The target is a response regulator receiver domain-containing protein from Hyphomicrobiales bacteria. The binding site is a largely helical surface with adjoining loops, where charged side chains lie among small and hydrophobic ones.

Target sequence: MKSPILIVEDDTAVRDSLRMVLEIYGYAVEVFASGEALLTYKNLGGSRCVILDVNLPGASGLETLARMHAEKIAIPAIVVSGRANRDARAQAEKLKALAFFDKPIDIDALLTTLHALGT

The binder is a nanobody of 123 residues, with the starting sequence: QVKLEESGGGSVQAGGSLRLSCAASGHTYSFYAMGWFRQVPGKEREGVARIIIGYDVTWYADSVRDRFTISQDNAKNTVYLQMNSLKLEDTAIYYCTLADNFLSYYDPSSLVWGQGTQVTVSS

Predicted starting complex, target first:
């Protein structure tokens, strides 16, 4: 059983497209529409990494990441933002995010980042 | 028991600035959020800004982004809302809030609420 890449994105089209691309490249994927749903996932701490959109209903992706830190959930995080946002990038860096991408996501750069997580 | 002591507020002309303060006491939470909601009479309360204490992670409603700044002074257990470039539509009662779990910040019944502070912006 492979540890999944977790995707947190409320836009169904974006979420489904990203899931499909990653599955084609052989990743196991679990998807969530909110930070709240992610934080109740039973295998969260055993997952390979999480891709978090900043703009989510309820808790933002950065607030969700802060919660993961407070609960000592140490999986790698990739933060994604729908507009150029220097504050979000700085906050992601303080929270030790593995990477930060502006939307639309450069799929090749994302895949390169995920391949670097390989054991 | 958690207590919220609010200060600041008042009347200002459009384009002006105000600073709200909220001091929290009576808790020992290590991970919590503080912030403000506002309410125009006859309308639902809406979130304005919040901050995760100790992590300096902030959130702003789109209507106030780039005009309002939330900050914290951990030595005083106090958060501040700096409100610049105030508009007529910012007139409301502003409530300081505290959540011991940021997930509960989206359930008003789970929040600790201050008594509210009137902010009035006039032309």
């Amino acid at each position: 059983m492979k540890s999944p890449i977790l995707i947190v994105e409320d836009d169904t089209a974006v979420r489904d497209s990203l899931r499909m691309v990653l599955e084609i490249y052989g990743y196991a994927v679990e998807v969530f529409a909110s930070g709240e749903a992610l934080l109740t996932y039973k295998n969260l701490g055993g997952s390979r990494c999480v891709i978090l959109d900043v703009n989510l209903p309820g808790a933002s992706g950065l607030e969700t990441l802060a919660r993961m830190h407070a609960e000592k959930i140490a999986i790698p995080a990739i933060v994604v933002s729908g507009r150029a946002n220097r504050d979000a990038r700085a906050q992601a860096e303080k929270l030790k995010a593995l990477a930060f991408f502006d939307k639309p996501i450069d799929i090749d750069a994302l895949l390169t980042t995920l391949h670097a997580l390989g054991t | 028991q958690v207590k919220l002591e609010e200060s600041g507020g008042g009347s200002v002309q459009a384009g002006g600035s105000l600073r709200l303060s909220c001091a929290a006491s009576g808790h020992t939470y290590s991970f919590y959020a503080m912030g403000w909601f506002r309410q125009v009479p006859g309308k639902e309360r809406e979130g304005v800004a919040r901050i995760i204490i100790g992590y300096d992670v902030t959130w702003y409603a789109d209507s106030v982004r780039d005009r309002f700044t939330i900050s914290q002074d951990n030595a005083k257990n106090t958060v501040y809302l700096q409100m610049n470039s105030l508009k007529l539509e910012d007139t409301a009662i502003y409530y300081c809030t505290l959540a011991d779990n940021f997930l509960s910040y989206y359930d008003p019944s789970s929040l600790v609420w201050g008594q509210g502070t009137q902010v009035t912006v006039s032309s």

Residues are numbered sequentially along each chain, not by an antibody scheme. All structures and effects described here are computed predictions and may not reflect real binding. Each mutant is built on the baseline, the best design so far, and is compared with it.

The first mutant is Y55K. The binder's Y55, in CDR2, lies against target residues A66, H69, A70 and L95 and hydrogen bonds to the backbone of A70. Put simply, Y55K is predicted to make this binder stick to the target far less tightly. The model finds no reliable placement for the mutant. A flexible, charged lysine is probably a poor substitute for a flat ring on this mostly nonpolar patch.

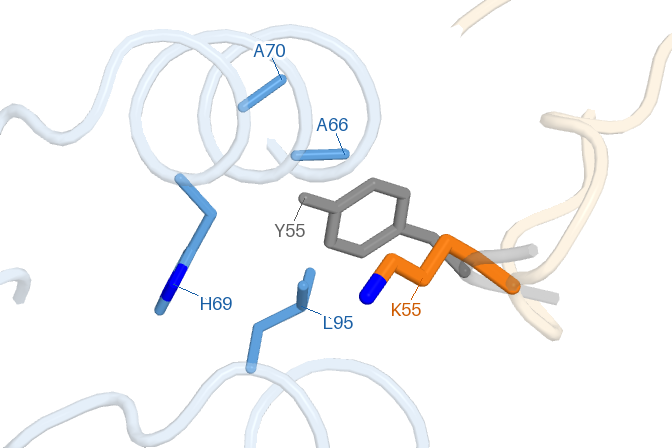
Y55K is overlaid on the baseline pose, with the old side chain in gray, the new one in orange and target residues A66, H69, A70 and L95 in blue. In every panel, a dashed line is a polar contact in that particular model; some don't hold up in repeat predictions, and the text doesn't count them.

Y55G/N101D changes the same tyrosine along with N101 in CDR3, which hydrogen bonds to the target's R67. The binder bearing this pair is expected to engage the target much less tightly than the baseline does. Its position on the target becomes uncertain. Aspartate could in principle pair with R67, whereas glycine gives up the whole ring, but the two effects cannot be separated here.

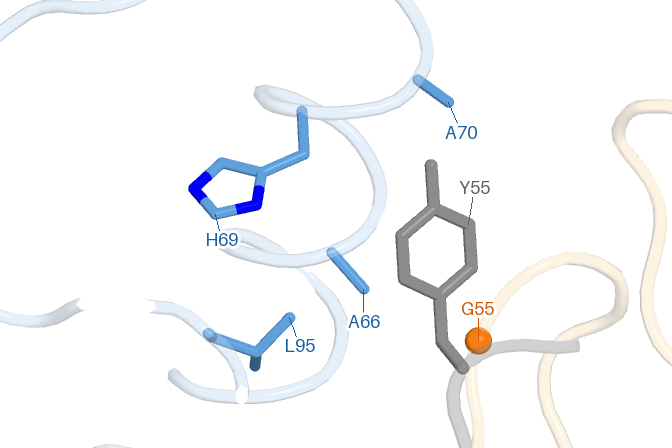
Y55G is shown with target residues A66, H69, A70 and L95.

R50T replaces a CDR2 arginine that rests against the target's E63, forms a salt bridge with it and hydrogen bonds to the backbone of G58. Modelling makes the resulting nanobody a far looser binder than the baseline. No trustworthy complex emerges. Threonine is short and neutral, so it likely leaves E63 without its charged partner.

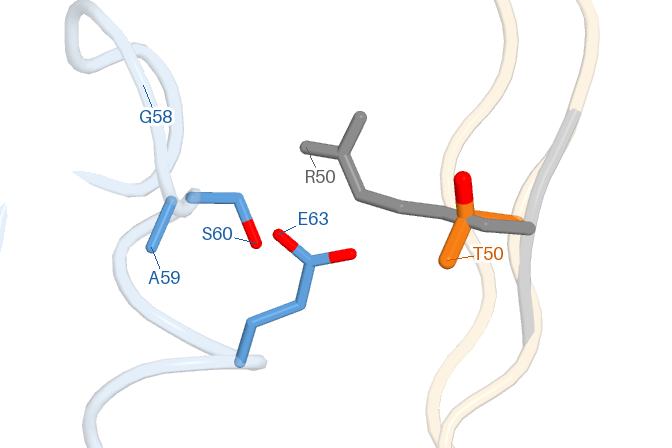
R50T is overlaid on the baseline pose near target residues G58, A59, S60 and E63.

R50Q/V57S alters that arginine and also V57 in CDR2, which nestles against the target's L62, E63 and L95. Together, these substitutions are predicted to make the binder stick far less tightly. The model cannot settle on a binding mode. Glutamine lacks the charge for a salt bridge, and serine offers little to the two leucines, so either change could be responsible.

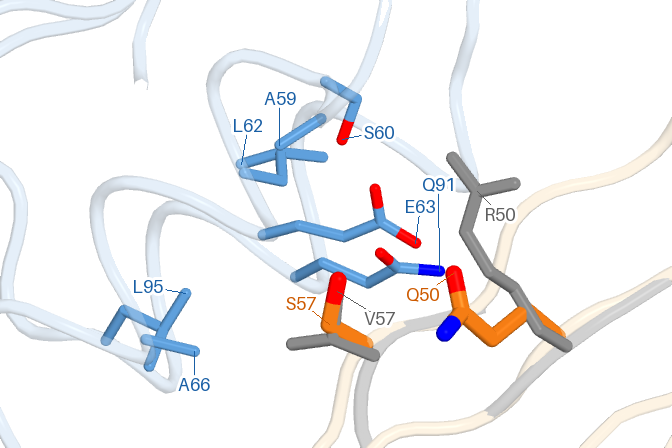
R50Q/V57S is overlaid on the baseline pose among target residues that include L62, E63 and L95.

Y55R exchanges the ring that covers the target's A66, H69, A70 and L95 for an arginine. The binder bearing Y55R is computed to engage the target far less tightly than the baseline does. It has no dependable docked position. Arginine is large and has a planar tip, but those features apparently cannot stand in for an uncharged aromatic ring.

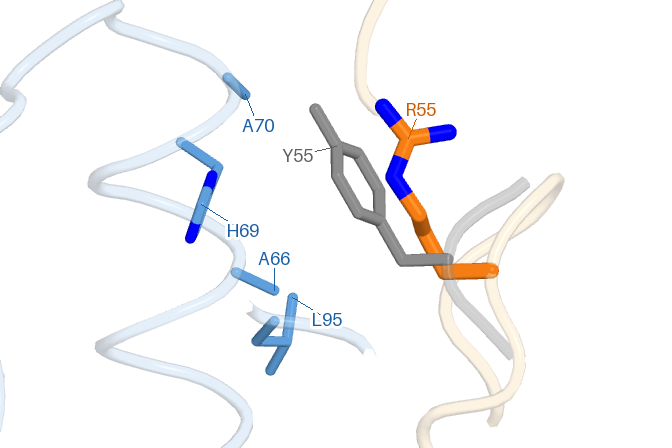
Y55R is overlaid on the baseline pose beside target residues A66, H69, A70 and L95.

F31W/T58N involves two loops. F31 in CDR1 touches the target's A66, R67 and A70, while T58 in CDR2 hydrogen bonds to the target's Q91. The prediction is a much looser binder than the baseline. The modelled arrangement is too uncertain to read contacts from. Tryptophan may crowd the interface and asparagine may fit Q91 less well, but this mutant cannot apportion the loss.

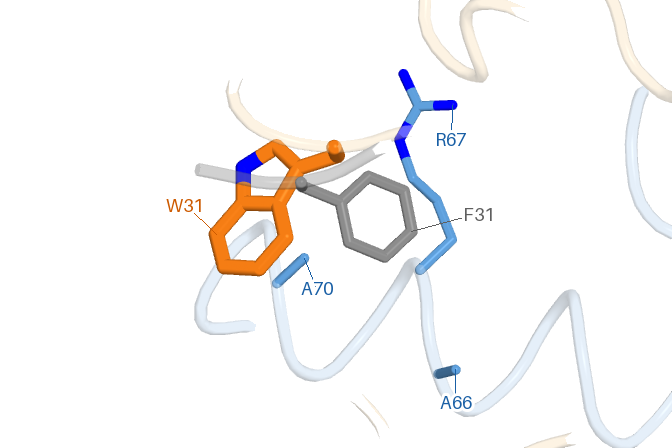
F31W is shown with target residues A66, R67 and A70.

L103Y changes a CDR3 leucine that sits against the target's E36 and L39. Put simply, L103Y is predicted to make this binder stick more tightly. The tyrosine keeps both contacts and also reaches the target's R67. Its longer ring and polar tip plausibly suit a spot where a leucine lies among charged residues. L103Y is carried forward into the baseline.

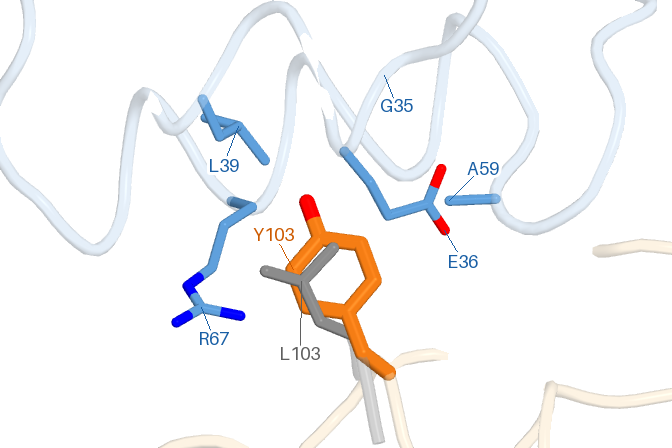
L103Y is shown with target residues G35, E36, L39, A59 and R67.

Next comes I52T/Y106H. I52 in CDR2 leans on the target's E63, while Y106 in CDR3 covers G58 and A59 and hydrogen bonds to E63 and the backbone of A59. The binder bearing both substitutions is expected to engage the target more tightly than the baseline does.

T52 only grazes E63 and A66. H106 lies along the target's P57 and G58 and hydrogen bonds to the G58 backbone, and the binder's F102 loses its contact with A59. Smaller, polar side chains may fit more comfortably around the acidic E63, though neither substitution can be credited alone. Both join L103Y in the baseline.

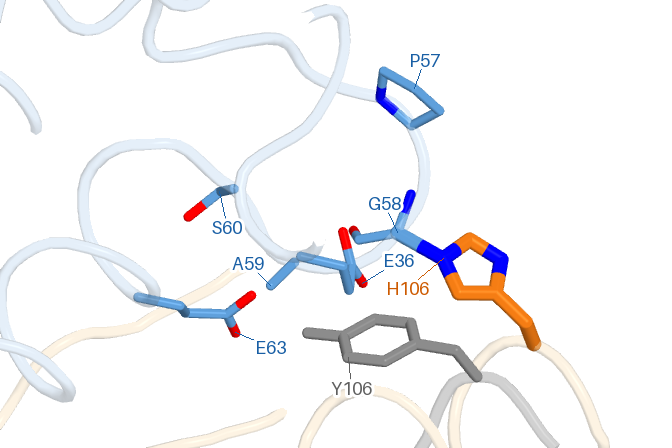
Y106H is shown with target residues E36, P57, G58, A59, S60 and E63.

T58P replaces a threonine that, in this baseline, hydrogen bonds to the target's Q91 through both its side chain and its backbone. The result is modelled as a far looser binder than the baseline. No convincing bound structure is found. Proline has neither a hydroxyl nor a backbone NH, and its ring may also distort this end of CDR2.

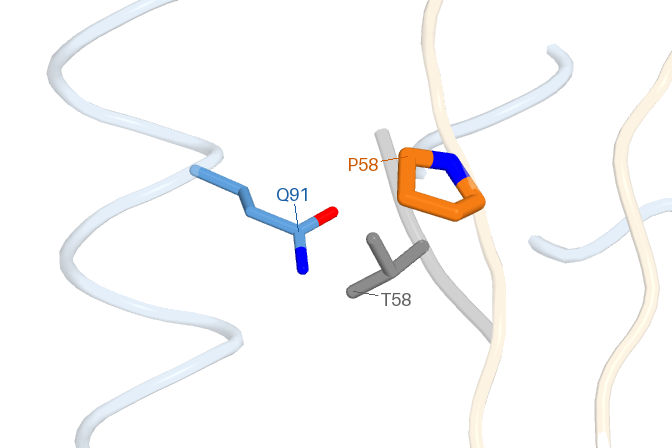
T58P is shown with the target's Q91.

T58S removes just a methyl group from the same partner of Q91. This substitution is predicted to make the binder stick less tightly. Both hydrogen bonds survive, so the contacts do not explain the loss. Threonine's branched side chain may help hold the local backbone and the hydroxyl in position.

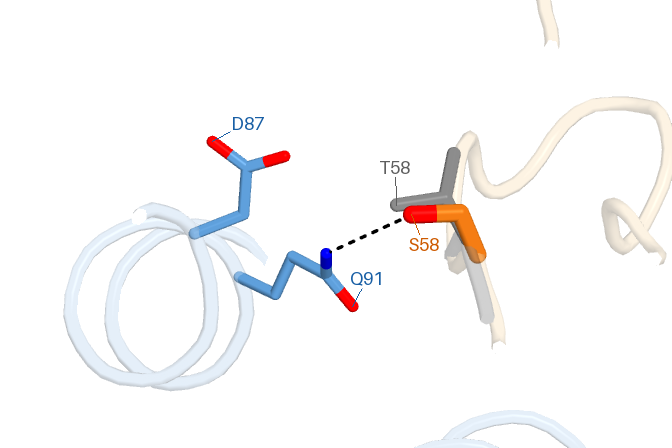
T58S is shown with target residues D87 and Q91.

F102Y adds a hydroxyl to a CDR3 ring that now only brushes the target's E63. The binder bearing F102Y is computed to engage the target less tightly than the baseline does. The tyrosine makes fuller contact with A59 and E63, but a salt bridge between the binder's framework residue D62 and the target's R83 disappears. The local gain may come with a less favorable seating of the whole nanobody.

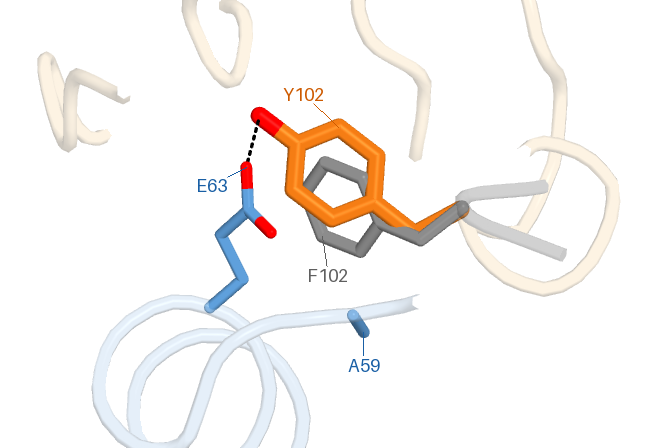
F102Y is shown with target residues A59 and E63.

D56S changes the CDR2 aspartate that forms a salt bridge with the target's K94. The predicted outcome is a much looser binder than the baseline. The serine makes only glancing contact with Q91, while the binder's F102 regains its contact with A59. Losing the charge pair is the likely cause, since a neutral hydroxyl cannot offer lysine the same attraction.

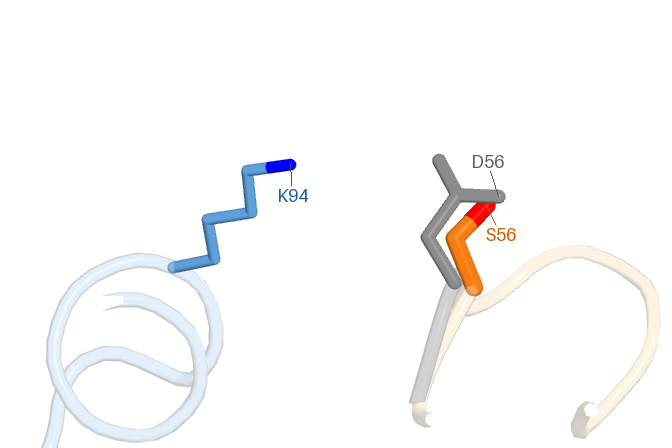
D56S is shown with the target's K94.

Y55N returns to the tyrosine, which in this baseline touches the target's A66, H69 and A70 and still hydrogen bonds to the A70 backbone. Put simply, Y55N is expected to make this binder stick far less tightly. The model cannot place the mutant with any certainty. Asparagine can form hydrogen bonds, but it probably lacks the reach and surface to cover this patch.

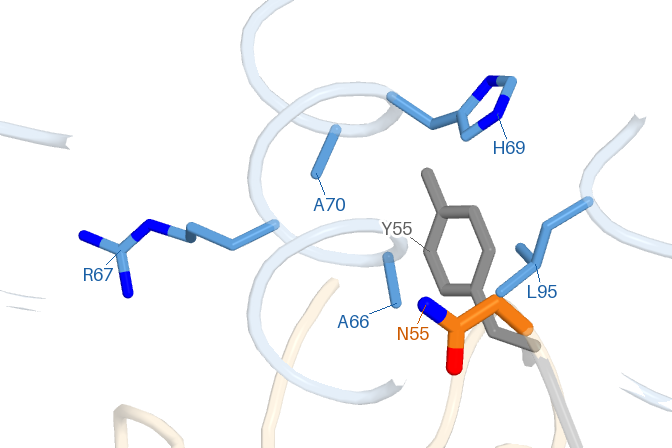
Y55N is overlaid on the baseline pose near target residues A66, R67, H69, A70 and L95.

T58N, now on its own, swaps the threonine that makes two hydrogen bonds to the target's Q91. The binder bearing T58N is predicted to engage the target less tightly than the baseline does. The backbone bond remains and the side-chain bond is lost, while the binder's F102 picks up A59. Taken with serine and proline, this suggests that the position needs both threonine's hydroxyl and its shape.

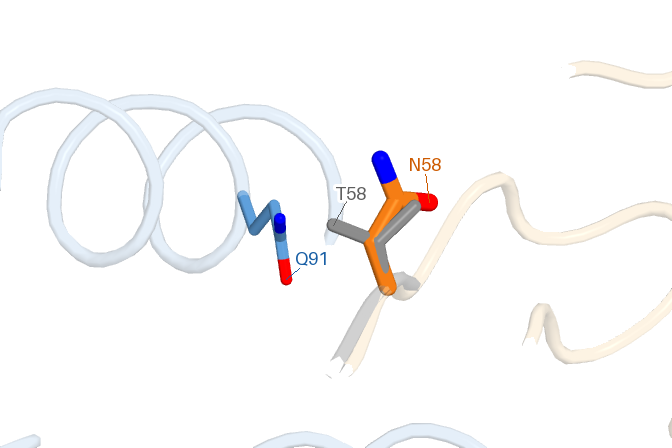
T58N is shown with the target's Q91.

Y55I puts a branched hydrocarbon in place of the ring lying on the target's A66, H69 and A70. The mutant is modelled as a far looser binder than the baseline. Its docking is unreliable. Hydrophobicity alone seems insufficient, and all the replacements tried here point to a need for tyrosine's flat ring, its hydrogen bonding or both.

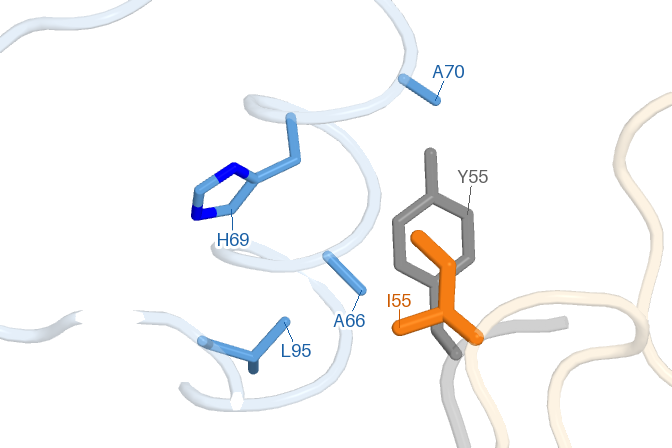
Y55I is shown with target residues A66, H69, A70 and L95.

V57T replaces one methyl with a hydroxyl in the valine that contacts the target's L62, E63 and L95. This substitution is predicted to make the binder stick much less tightly. The model gives no credible complex. Because the two side chains have nearly the same shape, the likely cost is placing a polar group against the leucines, which serine would also do in R50Q/V57S.

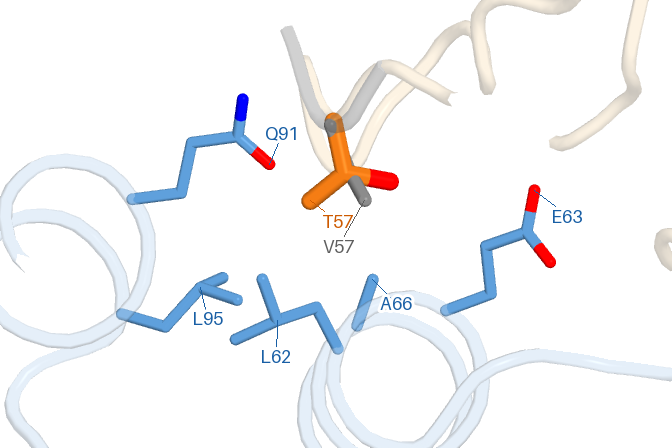
V57T is overlaid on the baseline pose among target residues L62, E63, A66, Q91 and L95.

F31I changes the CDR1 ring that rests on the target's A66, R67 and A70. The binder bearing F31I is computed to engage the target far more tightly than the baseline does. The isoleucine itself makes no lasting contact with the target, but CDR3 sits differently.

The binder's F102 now lies against A66 and R67, which F31 used to touch. Y103 spreads across the target's E36, L39, A59, E63, T64 and R67, hydrogen bonding to T64 and the E36 backbone. H106 hydrogen bonds to E36 and the A59 backbone. A reasonable inference is that the smaller residue at 31 makes room for CDR3 to settle, which would also fit the predicted loss with the bulkier F31W/T58N. F31I is kept.

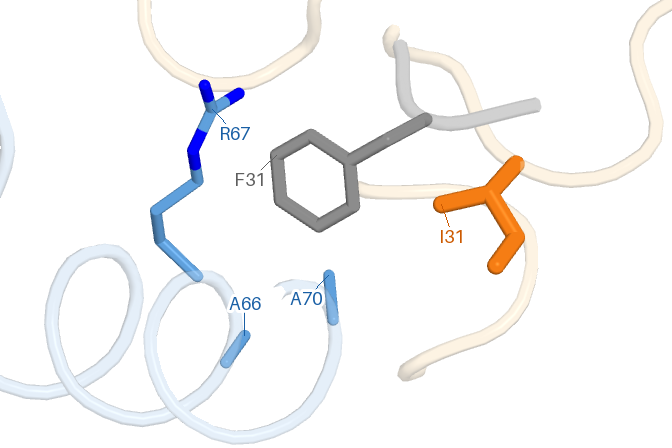
F31I is shown with target residues A66, R67 and A70.

The best design overall is F31I/I52T/L103Y/Y106H. Its interface is modelled with confidence, and it is predicted to bind far more tightly than the starting nanobody.

Its sequence is: QVKLEESGGGSVQAGGSLRLSCAASGHTYSIYAMGWFRQVPGKEREGVARITIGYDVTWYADSVRDRFTISQDNAKNTVYLQMNSLKLEDTAIYYCTLADNFYSYHDPSSLVWGQGTQVTVSS

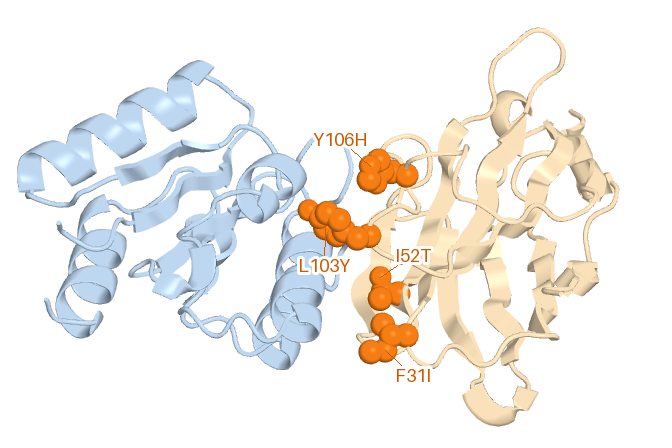
The final complex is shown with the target in pale blue, the binder in pale orange and the side chains that differ from the start as orange spheres.

For this target, the predictions favor a binder that preserves its CDR2 anchors. R50 and D56 supply opposite charges to the target's E63 and K94. Y55 lays an aromatic ring over A66, H69, A70 and L95, V57 presents a small nonpolar side chain to L62, and T58 hydrogen bonds to Q91.

The predicted gains lie around those anchors. They favor tyrosine at binder position 103 to span the target surface from E36 to R67, threonine at 52 together with histidine at 106, and a smaller, nonaromatic residue such as isoleucine at 31, even though it gives up direct contact. They disfavor neutralizing either salt bridge, replacing Y55 or T58, making position 57 polar, and adding a hydroxyl to F102.